Minibinder design against a putative Se/S carrier protein-like domain

The target was a putative Se/S carrier protein-like domain-containing protein from Tissierellia, possibly just one domain of it.

Target sequence: MIKEEFCVAVFNSTNHAIQGERILKDRNIKIKVIPTPREITASCGLSIRFDKNFLEEVLSCIQSTSLNIKGIYEIMRENGKRIVSKVY

Starting binder sequence: MSEEEYILQVIRIFIERVNLKERLKGKKLSVEEIINEFYDFVDDEEDDEEFWILLKERFKEFLKQEEQ

Computed backbone of the complex, before any changes:
């Protein structure tokens, strides 16, 4: 019932996260700014959640814009168990 | 990081974000808007419902102190 598959972009600073939010919104990527999940170590406590179907488009933005991302993680939940995988 | 450290980090980063939004827009958010923004910020369909309830309670306590 509940979909638990999504990606989280993490950043080195609050300014990078805010710039990332703007860039991804301008590209019409559906995003949500969230606190960085406890399971992920990052320099900045702001992260961006997006559907994993946008992963390739987000990766393309890294090469073509000023998007500055420390890393991207995929978060999946299977039978109540949370699985976190680094994908970038 | 301990749970208490994480809670404080979440509140701090949220306030930083609100301050930046207010500066960019040139408008203050009302207390009701701030509370709704925080709930949306932390309401991420997590299984740990007890933790998110605690976090929301800690934020309300933080706001009461600021109203003095």
């Amino acid at each position: 019932m509940i979909k638990e598959e999504f990606c989280v972009a993490v950043f080195n600073s609050t300014n990078h996260a805010i710039q990332g939010e703007r860039i991804l919104k301008d590209r019409n990527i559906k995003i949500k700014v969230i606190p960085t999940p406890r399971e992920i170590t990052a320099s900045c406590g702001l992260s961006i959640r997006f559907d994993k179907n946008f992963l390739e488009e987000v990766l393309s933005c890294i090469q073509s814009t000023s998007l500055n991302i420390k890393g991207i993680y995929e978060i999946m939940r299977e039978n109540g168990k949370r699985i976190v995988s680094k994908v970038y | 990081m301990s749970e208490e450290e994480y809670i404080l980090q979440v509140i701090r980063i949220f306030i930083e974000r609100v301050n930046l939004k207010e500066r960019l827009k040139g408008k203050k958010l009302s207390v009701e808007e701030i509370i709704n923004e925080f709930y949306d910020f932390v309401d991420d369909e997590e299984d740990d419902e007890e933790f998110w309830i605690l976090l929301k309670e800690r934020f309300k306590e933080f706001l009461k102190q600021e109203e003095q």

All structures and binding outcomes here were predicted by computation, and none was measured.

Trial 1. The binder received R17→H, D44→E and E45→K. R17, in helix 1, had formed a salt bridge with target E21 and lain against target V33. In helix 2, D44 had paired with target R49, while E45 sat near the like-charged target E4. Predicted affinity decreased sharply, and the starting binder remained the working design. No reliable binding mode emerged, so the responsible mutation could not be identified.

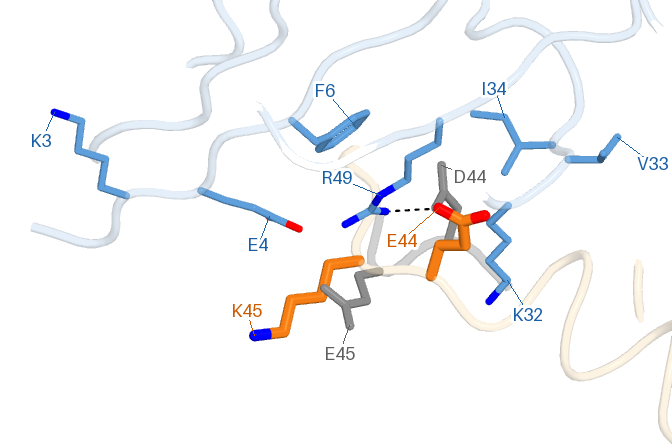
D44→E and E45→K near target E4, K32 and R49, with old side chains gray, new ones orange and target residues blue. These views use one predicted model apiece and draw its polar contacts as dashes; the description keeps to bonds found in a majority of the models.

Trial 2. Q9→V and E45→R accompanied F41→L. Q9, in helix 1, had only grazed target G45, whereas F41, in helix 2, had rested on target V33, I34, P35 and L46. The result was a large decrease in predicted affinity. The variant could not be placed with confidence. Leucine may have covered that hydrophobic patch less well, although either companion could have contributed.

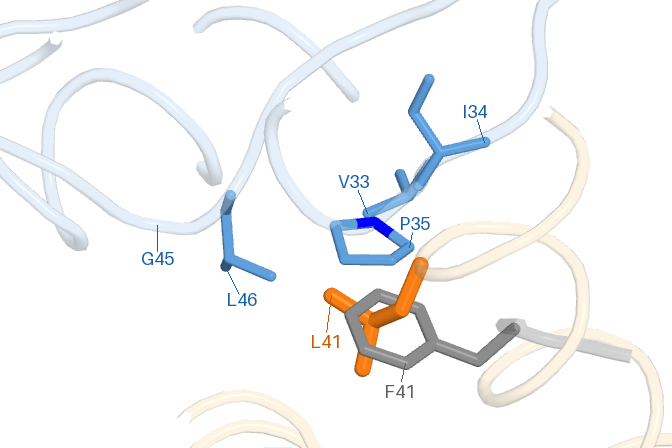
F41→L, overlaid on the earlier pose, with target V33, I34, P35 and L46.

Trial 3. This trial combined V10→T, E46→Y and F51→L. V10, in helix 1, had touched target P35; the loop residue E46 had paired with target R82; and F51, in helix 3, had leaned on target R38. Predicted affinity was essentially unchanged, and nothing was carried forward. Threonine, shaped much like valine, kept the P35 contact. Y46 traded the salt bridge for contact with target F6 and a backbone hydrogen bond with target R77, while L51 hardly reached R38. Gains and losses may have balanced.

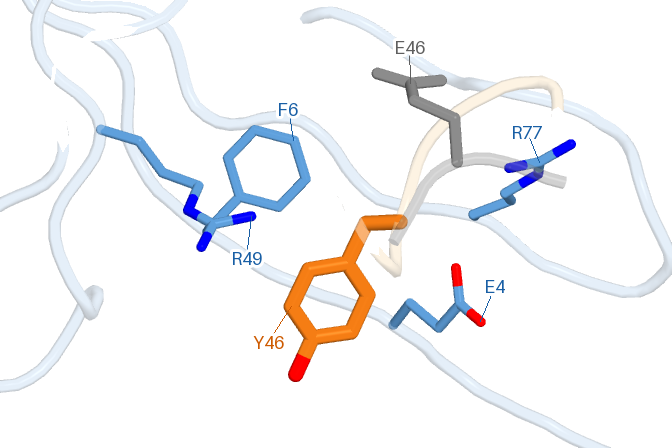
E46→Y with target E4, F6, R49 and R77, the old binder overlaid on the new pose.

Trial 4. F51→L was tested alone, replacing the ring beside target R38. Predicted affinity held steady, and the working design kept F51. Leucine again only brushed the arginine, suggesting that the aromatic contact was dispensable.

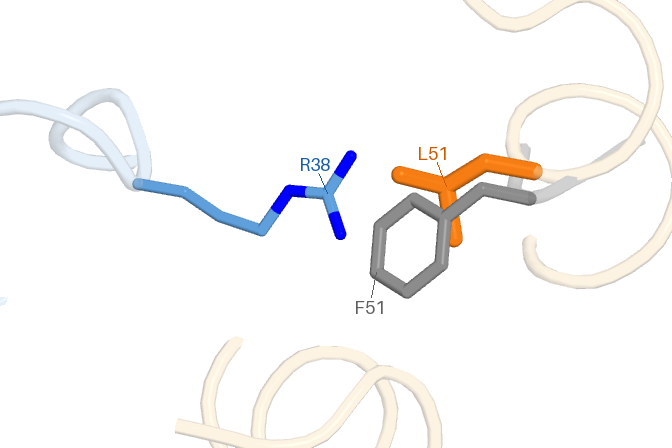
F51→L beside target R38.

Trial 5. The mutations were Y6→F, E16→D and E46→M. In helix 1, Y6 had hydrogen-bonded to the backbone of target T36 and lain against target R38, and E16 had touched and hydrogen-bonded to target T14. E46 had supplied the salt bridge to target R82. Predicted affinity decreased steeply, with no dependable pose. Phenylalanine lacks tyrosine's hydroxyl, aspartate has less reach than glutamate, and methionine is uncharged, so several polar contacts may have been lost together.

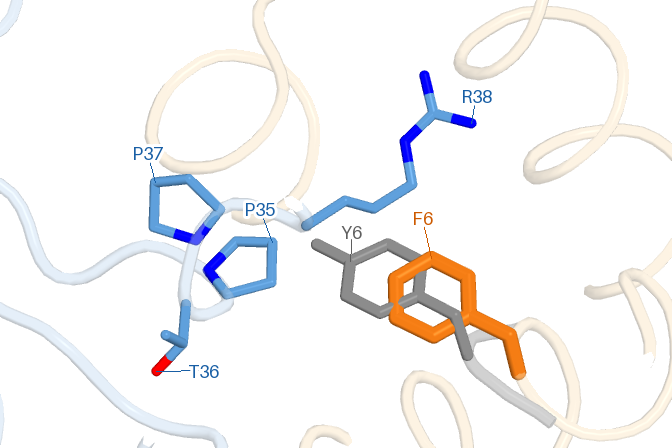
Y6→F, overlaid on the earlier pose, with target P35, T36, P37 and R38.

Trial 6. E45→K alone reversed the binder charge next to target E4. There was no appreciable change in predicted affinity, and the mutation was not kept. Lysine made no lasting contact, so relieving the repulsion apparently achieved little by itself. Its neutrality also pointed to R17→H, D44→E or the combination as the problem in trial 1.

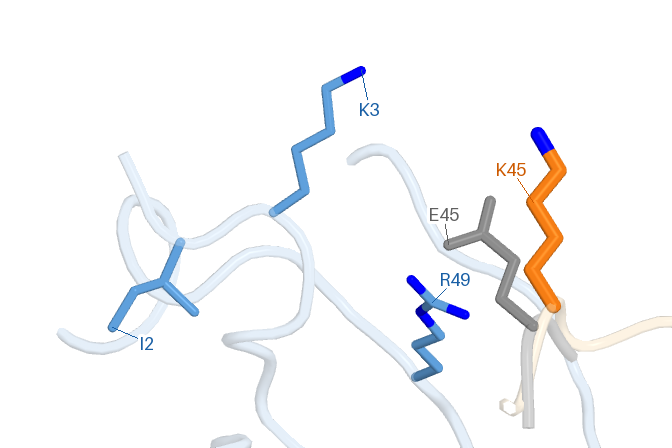
E45→K with target I2, K3 and R49.

Trial 7. L20→V shortened a helix 1 residue touching target I18, and E45→A removed the carboxylate near target E4. Predicted affinity increased, and this became the working design. V20 lost steady contact, but A45 settled against target P35 and made a backbone hydrogen bond with target R82. Binder D40 and D44 gained salt bridges to target K32, as did binder E46 to target R38, while binder E16 lost its hydrogen bond to target T14. A small residue at 45 plausibly let helix 2 sit closer, though neither mutation was tested alone.

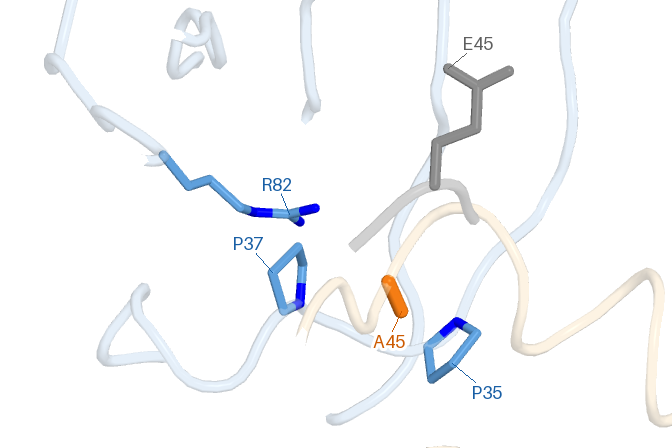
E45→A with target P35, P37 and R82, the old binder overlaid on the new pose.

Trial 8. Q9→S and F51→Q altered the residues that skimmed target G45 and leaned on target R38, respectively. A large decrease in predicted affinity followed. The binder shifted, S9 made no persistent contact, and Q51 scarcely met R38. Binder E46 lost its salt bridge to R38, although binder E16 and V20 regained contact with target T14 and I18. Since leucine had given up the same packing harmlessly, polarity at 51 or the loss of Q9 seemed a likelier cause.

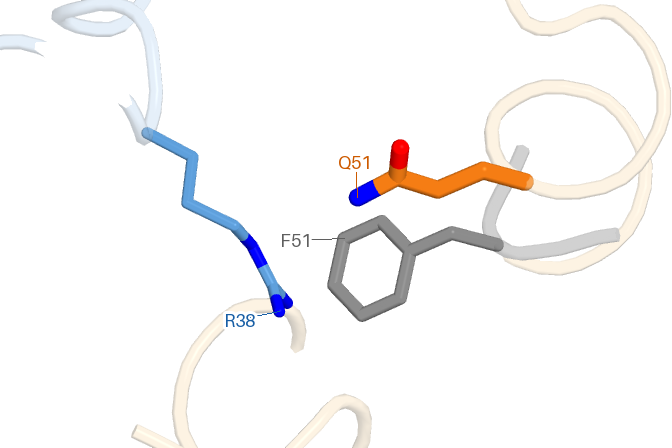
F51→Q beside target R38.

Trial 9. R17→Y, D44→N and E50→R were introduced together. R17 had paired with target E21 and touched target V33 and L46. D44 had bridged to target K32 and R49, and E50, in helix 3, had no regular partner. Predicted affinity increased, and all three mutations entered the working design. In a shifted pose, Y17 lay against target I18, V33 and L46 and hydrogen-bonded to E21. N44 gave up the salt bridges but still touched K32 and made a backbone hydrogen bond with R49, while R50 remained unengaged. Tyrosine probably suited this hydrophobic patch with its polar edge, but its contribution was not isolated.

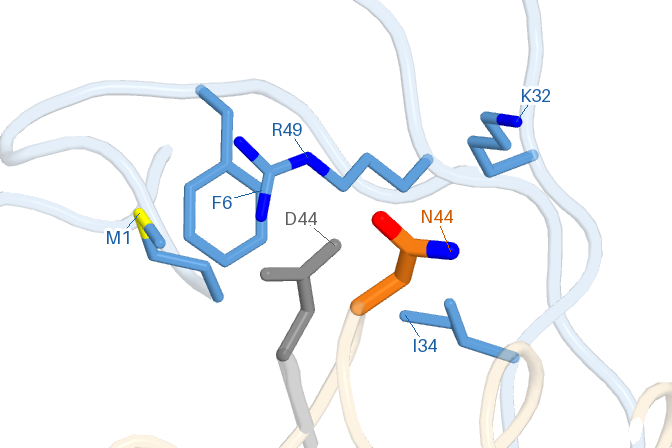
D44→N with target F6, K32, I34 and R49.

Trial 10. I13→V trimmed a helix 1 residue lying against target G45 and L46, while I35→L and E37→R changed helix 2 positions without stable target contacts. The variant showed an increase in predicted affinity and replaced the working design. V13 kept the same partners, and L35 and R37 stayed unengaged. Binder D47 gained contact with target R82, and binder D40 lost its salt bridge to target K32. These contacts did not clearly explain the gain.

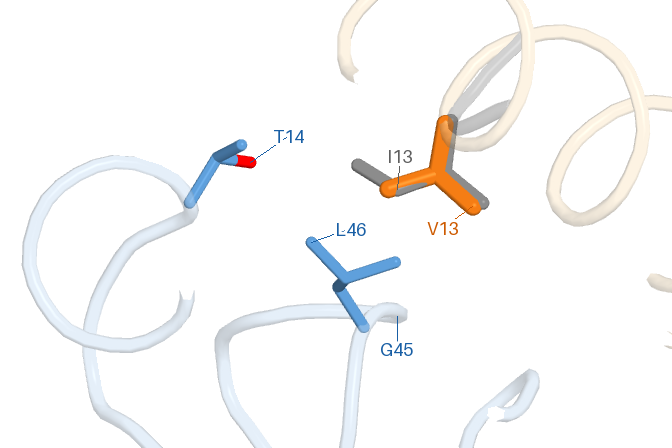
I13→V with target T14, G45 and L46.

Trial 11. Q9→D placed an acid where glutamine had lightly touched target G45. Predicted affinity decreased, so Q9 stayed. Aspartate made the same marginal contact, leaving the loss unexplained at the interface. Its weaker tendency to form helices was one possible cause.

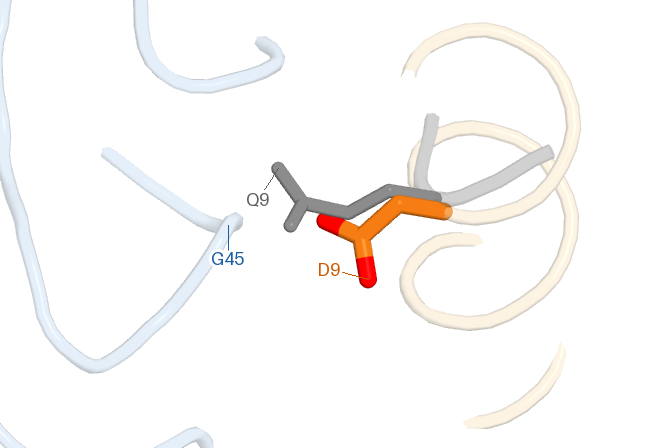
Q9→D beside target G45.

Trial 12. F51→V replaced the ring against target R38 with a small branched side chain. This single mutation increased predicted affinity and joined the working design. Valine hardly touched R38, but the binder's loop residue D48 gained salt bridges to target R38 and R77. Removing bulk may have let the acidic loop approach the arginines. Leucine's lack of effect on the starting binder suggested that the benefit needed this particular shape or the intervening mutations.

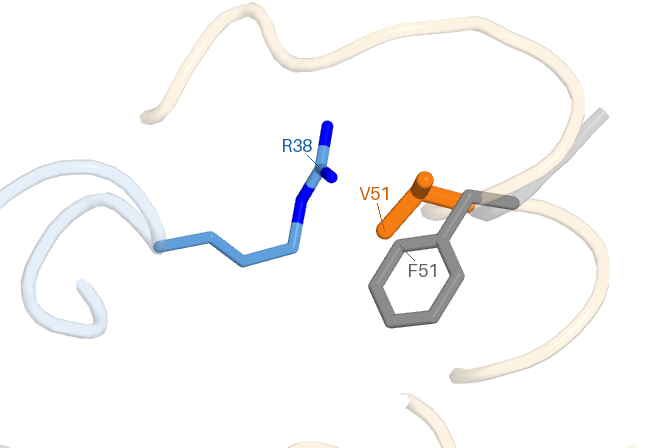
F51→V beside target R38.

Trial 13. V10→A, Y17→E and A45→D were combined. V10 had rested on target P35, Y17 on target I18, E21, V33 and L46, and A45 on target I34 and P35. Predicted affinity decreased greatly, and no trustworthy complex was obtained. Each mutation removed nonpolar surface or added charge at a hydrophobic contact, and E17 would also have faced the like-charged target E21, so any could have contributed.

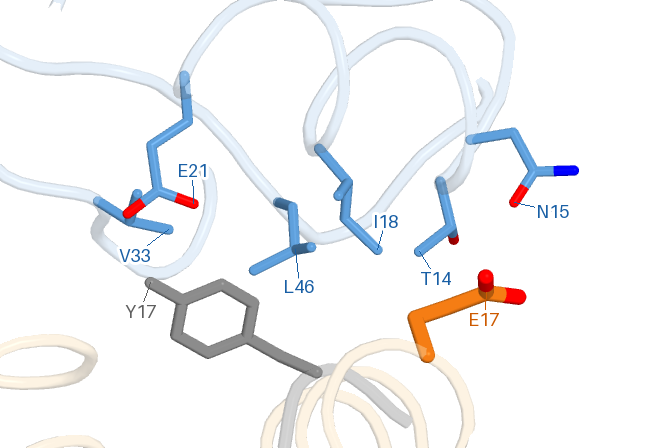
Y17→E with target I18, E21, V33 and L46.

Trial 14. F41→L was tried with K21→R and E46→G. F41 had covered target V33, I34, P35 and L46, and K21, in helix 1, had paired with target E21. E46 had touched target F6, bridged to target R49 and made a backbone hydrogen bond with target R77. The decrease in predicted affinity was large. L41 no longer reached L46, R21 lost its partner, and G46 only grazed target E4 and R49. Binder D47 and D48 also lost salt bridges, suggesting that both the hydrophobic contact and the loop had weakened.

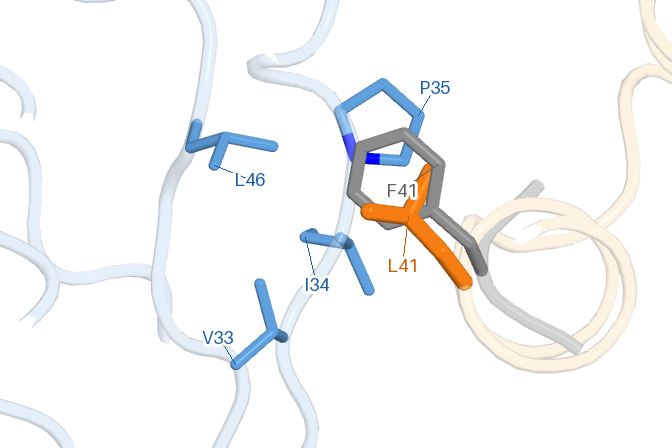
F41→L with target V33, I34, P35 and L46.

Trial 15. E16→A removed the side chain hydrogen-bonded to target T14, and F41→L again replaced the ring on the target's hydrophobic patch. Predicted affinity decreased sharply. A16 made only slight contact with T14, L41 again fell short of target L46, and binder Y17 lost contact with target V33. F41→L was the stronger suspect because trial 7 had tolerated losing the T14 bond, but it was never tested alone.

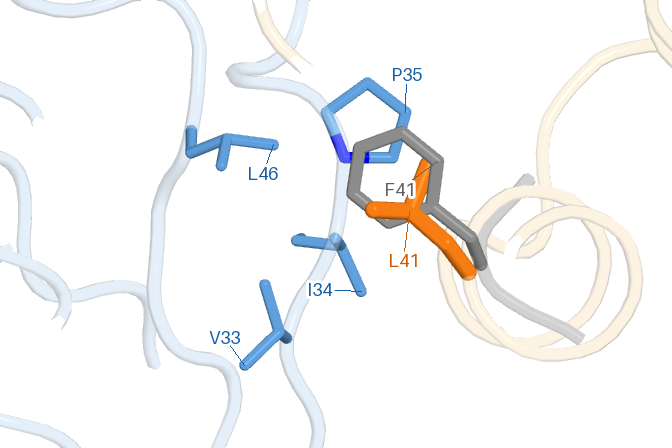
F41→L beside target V33, I34, P35 and L46.

Trial 16. Q9→E, at the residue skimming target G45, accompanied the loop mutations E46→D and D47→N. E46 had bridged to target R49, and D47 to target R38 and R82. This combination decreased predicted affinity. The shorter D46 paired with target R77 instead, E9 and N47 had no consistent contacts, and binder Y6 lost its hydrogen bond to target T36. Neutralizing an acid among arginines was a plausible cost, though an acid at position 9 had already been unfavorable alone.

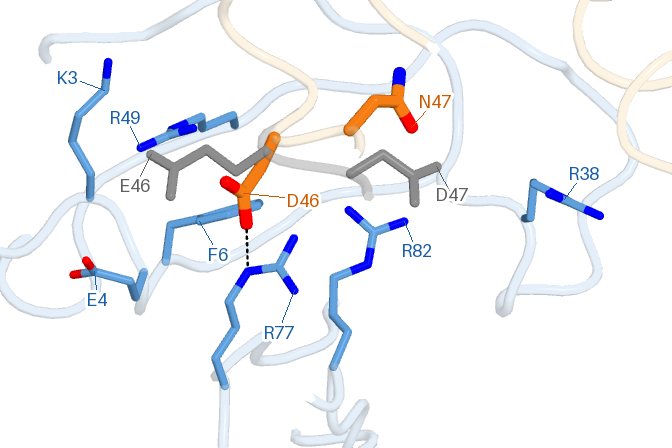
E46→D and D47→N with target R38, R49, R77 and R82.

Trial 17. E16→Y put an aromatic residue in place of the glutamate hydrogen-bonded to target T14. Predicted affinity stayed about level, and E16 was retained. Tyrosine lay against target T14 and I18 and hydrogen-bonded to target N15, apparently an even exchange.

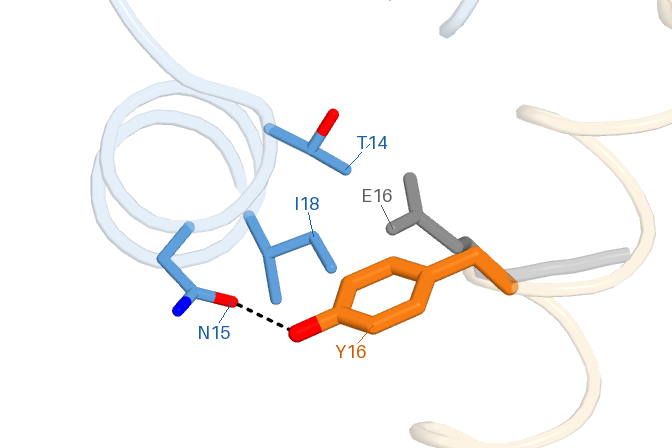
E16→Y with target T14, N15 and I18.

Trial 18. The mutations were Y6→K, K21→R and A45→E. Y6 had engaged target T36 and R38, K21 had paired with target E21, and A45 had nestled against target I34 and P35. Predicted affinity decreased by a wide margin. R21 preserved the salt bridge, but K6 now faced the positive R38 and E45 the negative target E4. Binder N44 and E46 also lost bonds with target R49. Replacing close packing with like-charge pairs probably accounted for the loss.

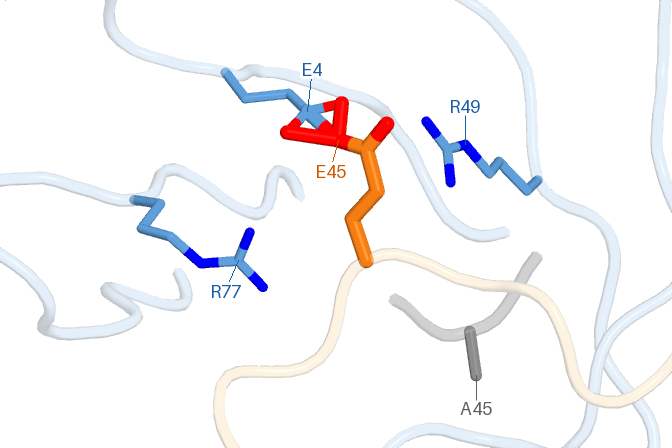
A45→E with target E4, R49 and R77, the old binder overlaid on the new pose.

Trial 19. V10→D changed the residue against target P35, and E46→K reversed the charge paired with target R49. A steep decrease in predicted affinity resulted, and the binding mode was uncertain. Burying an acid against proline and placing lysine among arginines were both plausible causes.

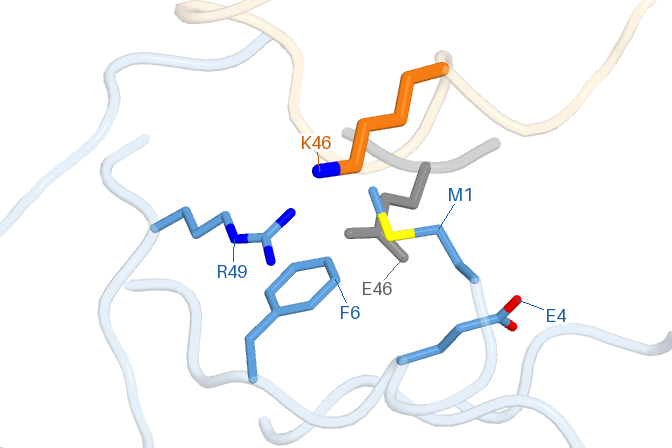
E46→K, overlaid on the earlier pose, with target E4, F6 and R49.

The best design came from trial 12 and carried I13→V, R17→Y, L20→V, I35→L, E37→R, D44→N, E45→A, E50→R and F51→V. Its interface was confidently modelled, and its predicted affinity was far above that of the starting binder.

Final binder sequence: MSEEEYILQVIRVFIEYVNVKERLKGKKLSVEEILNRFYDFVDNAEDDERVWILLKERFKEFLKQEEQ

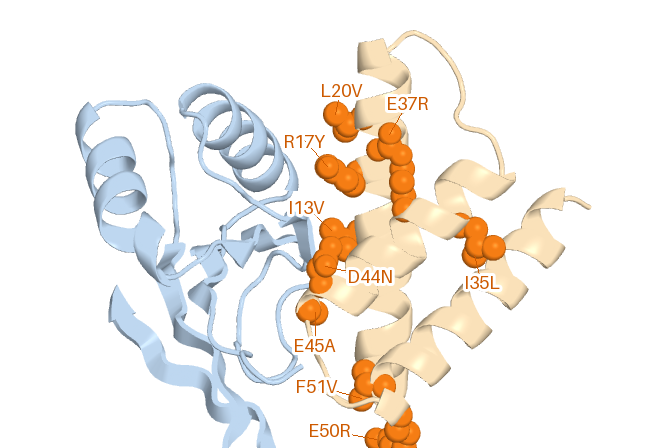
The final complex, with the target pale blue, the binder pale orange and side chains differing from the start as orange spheres.

Overall, the predictions favored hydrophobic coverage of target I18, V33, I34, P35 and L46. On the binder, that meant phenylalanine at 41, small branched residues at 10 and 13, alanine at 45, and a tyrosine at 17 that also hydrogen-bonded to target E21. At the margins, binder Y6 engaged target T36 and R38, and binder K21 paired with target E21. Position 16 accepted glutamate or tyrosine.

The predictions also favored an acidic binder loop, E46, D47 and D48, facing target R38, R49, R77 and R82, with a compact valine nearby at 51. Tyrosine was tolerated at 46 in the starting binder, and neutral asparagine sufficed at 44. Binder mutations to avoid included leucine at 41, acids at 9, 10, 17 or 45, lysine at 6 or 46, and loss of the charge at 47. Among these, only Q9→D was tested alone, so the others remained inferences from combined mutations.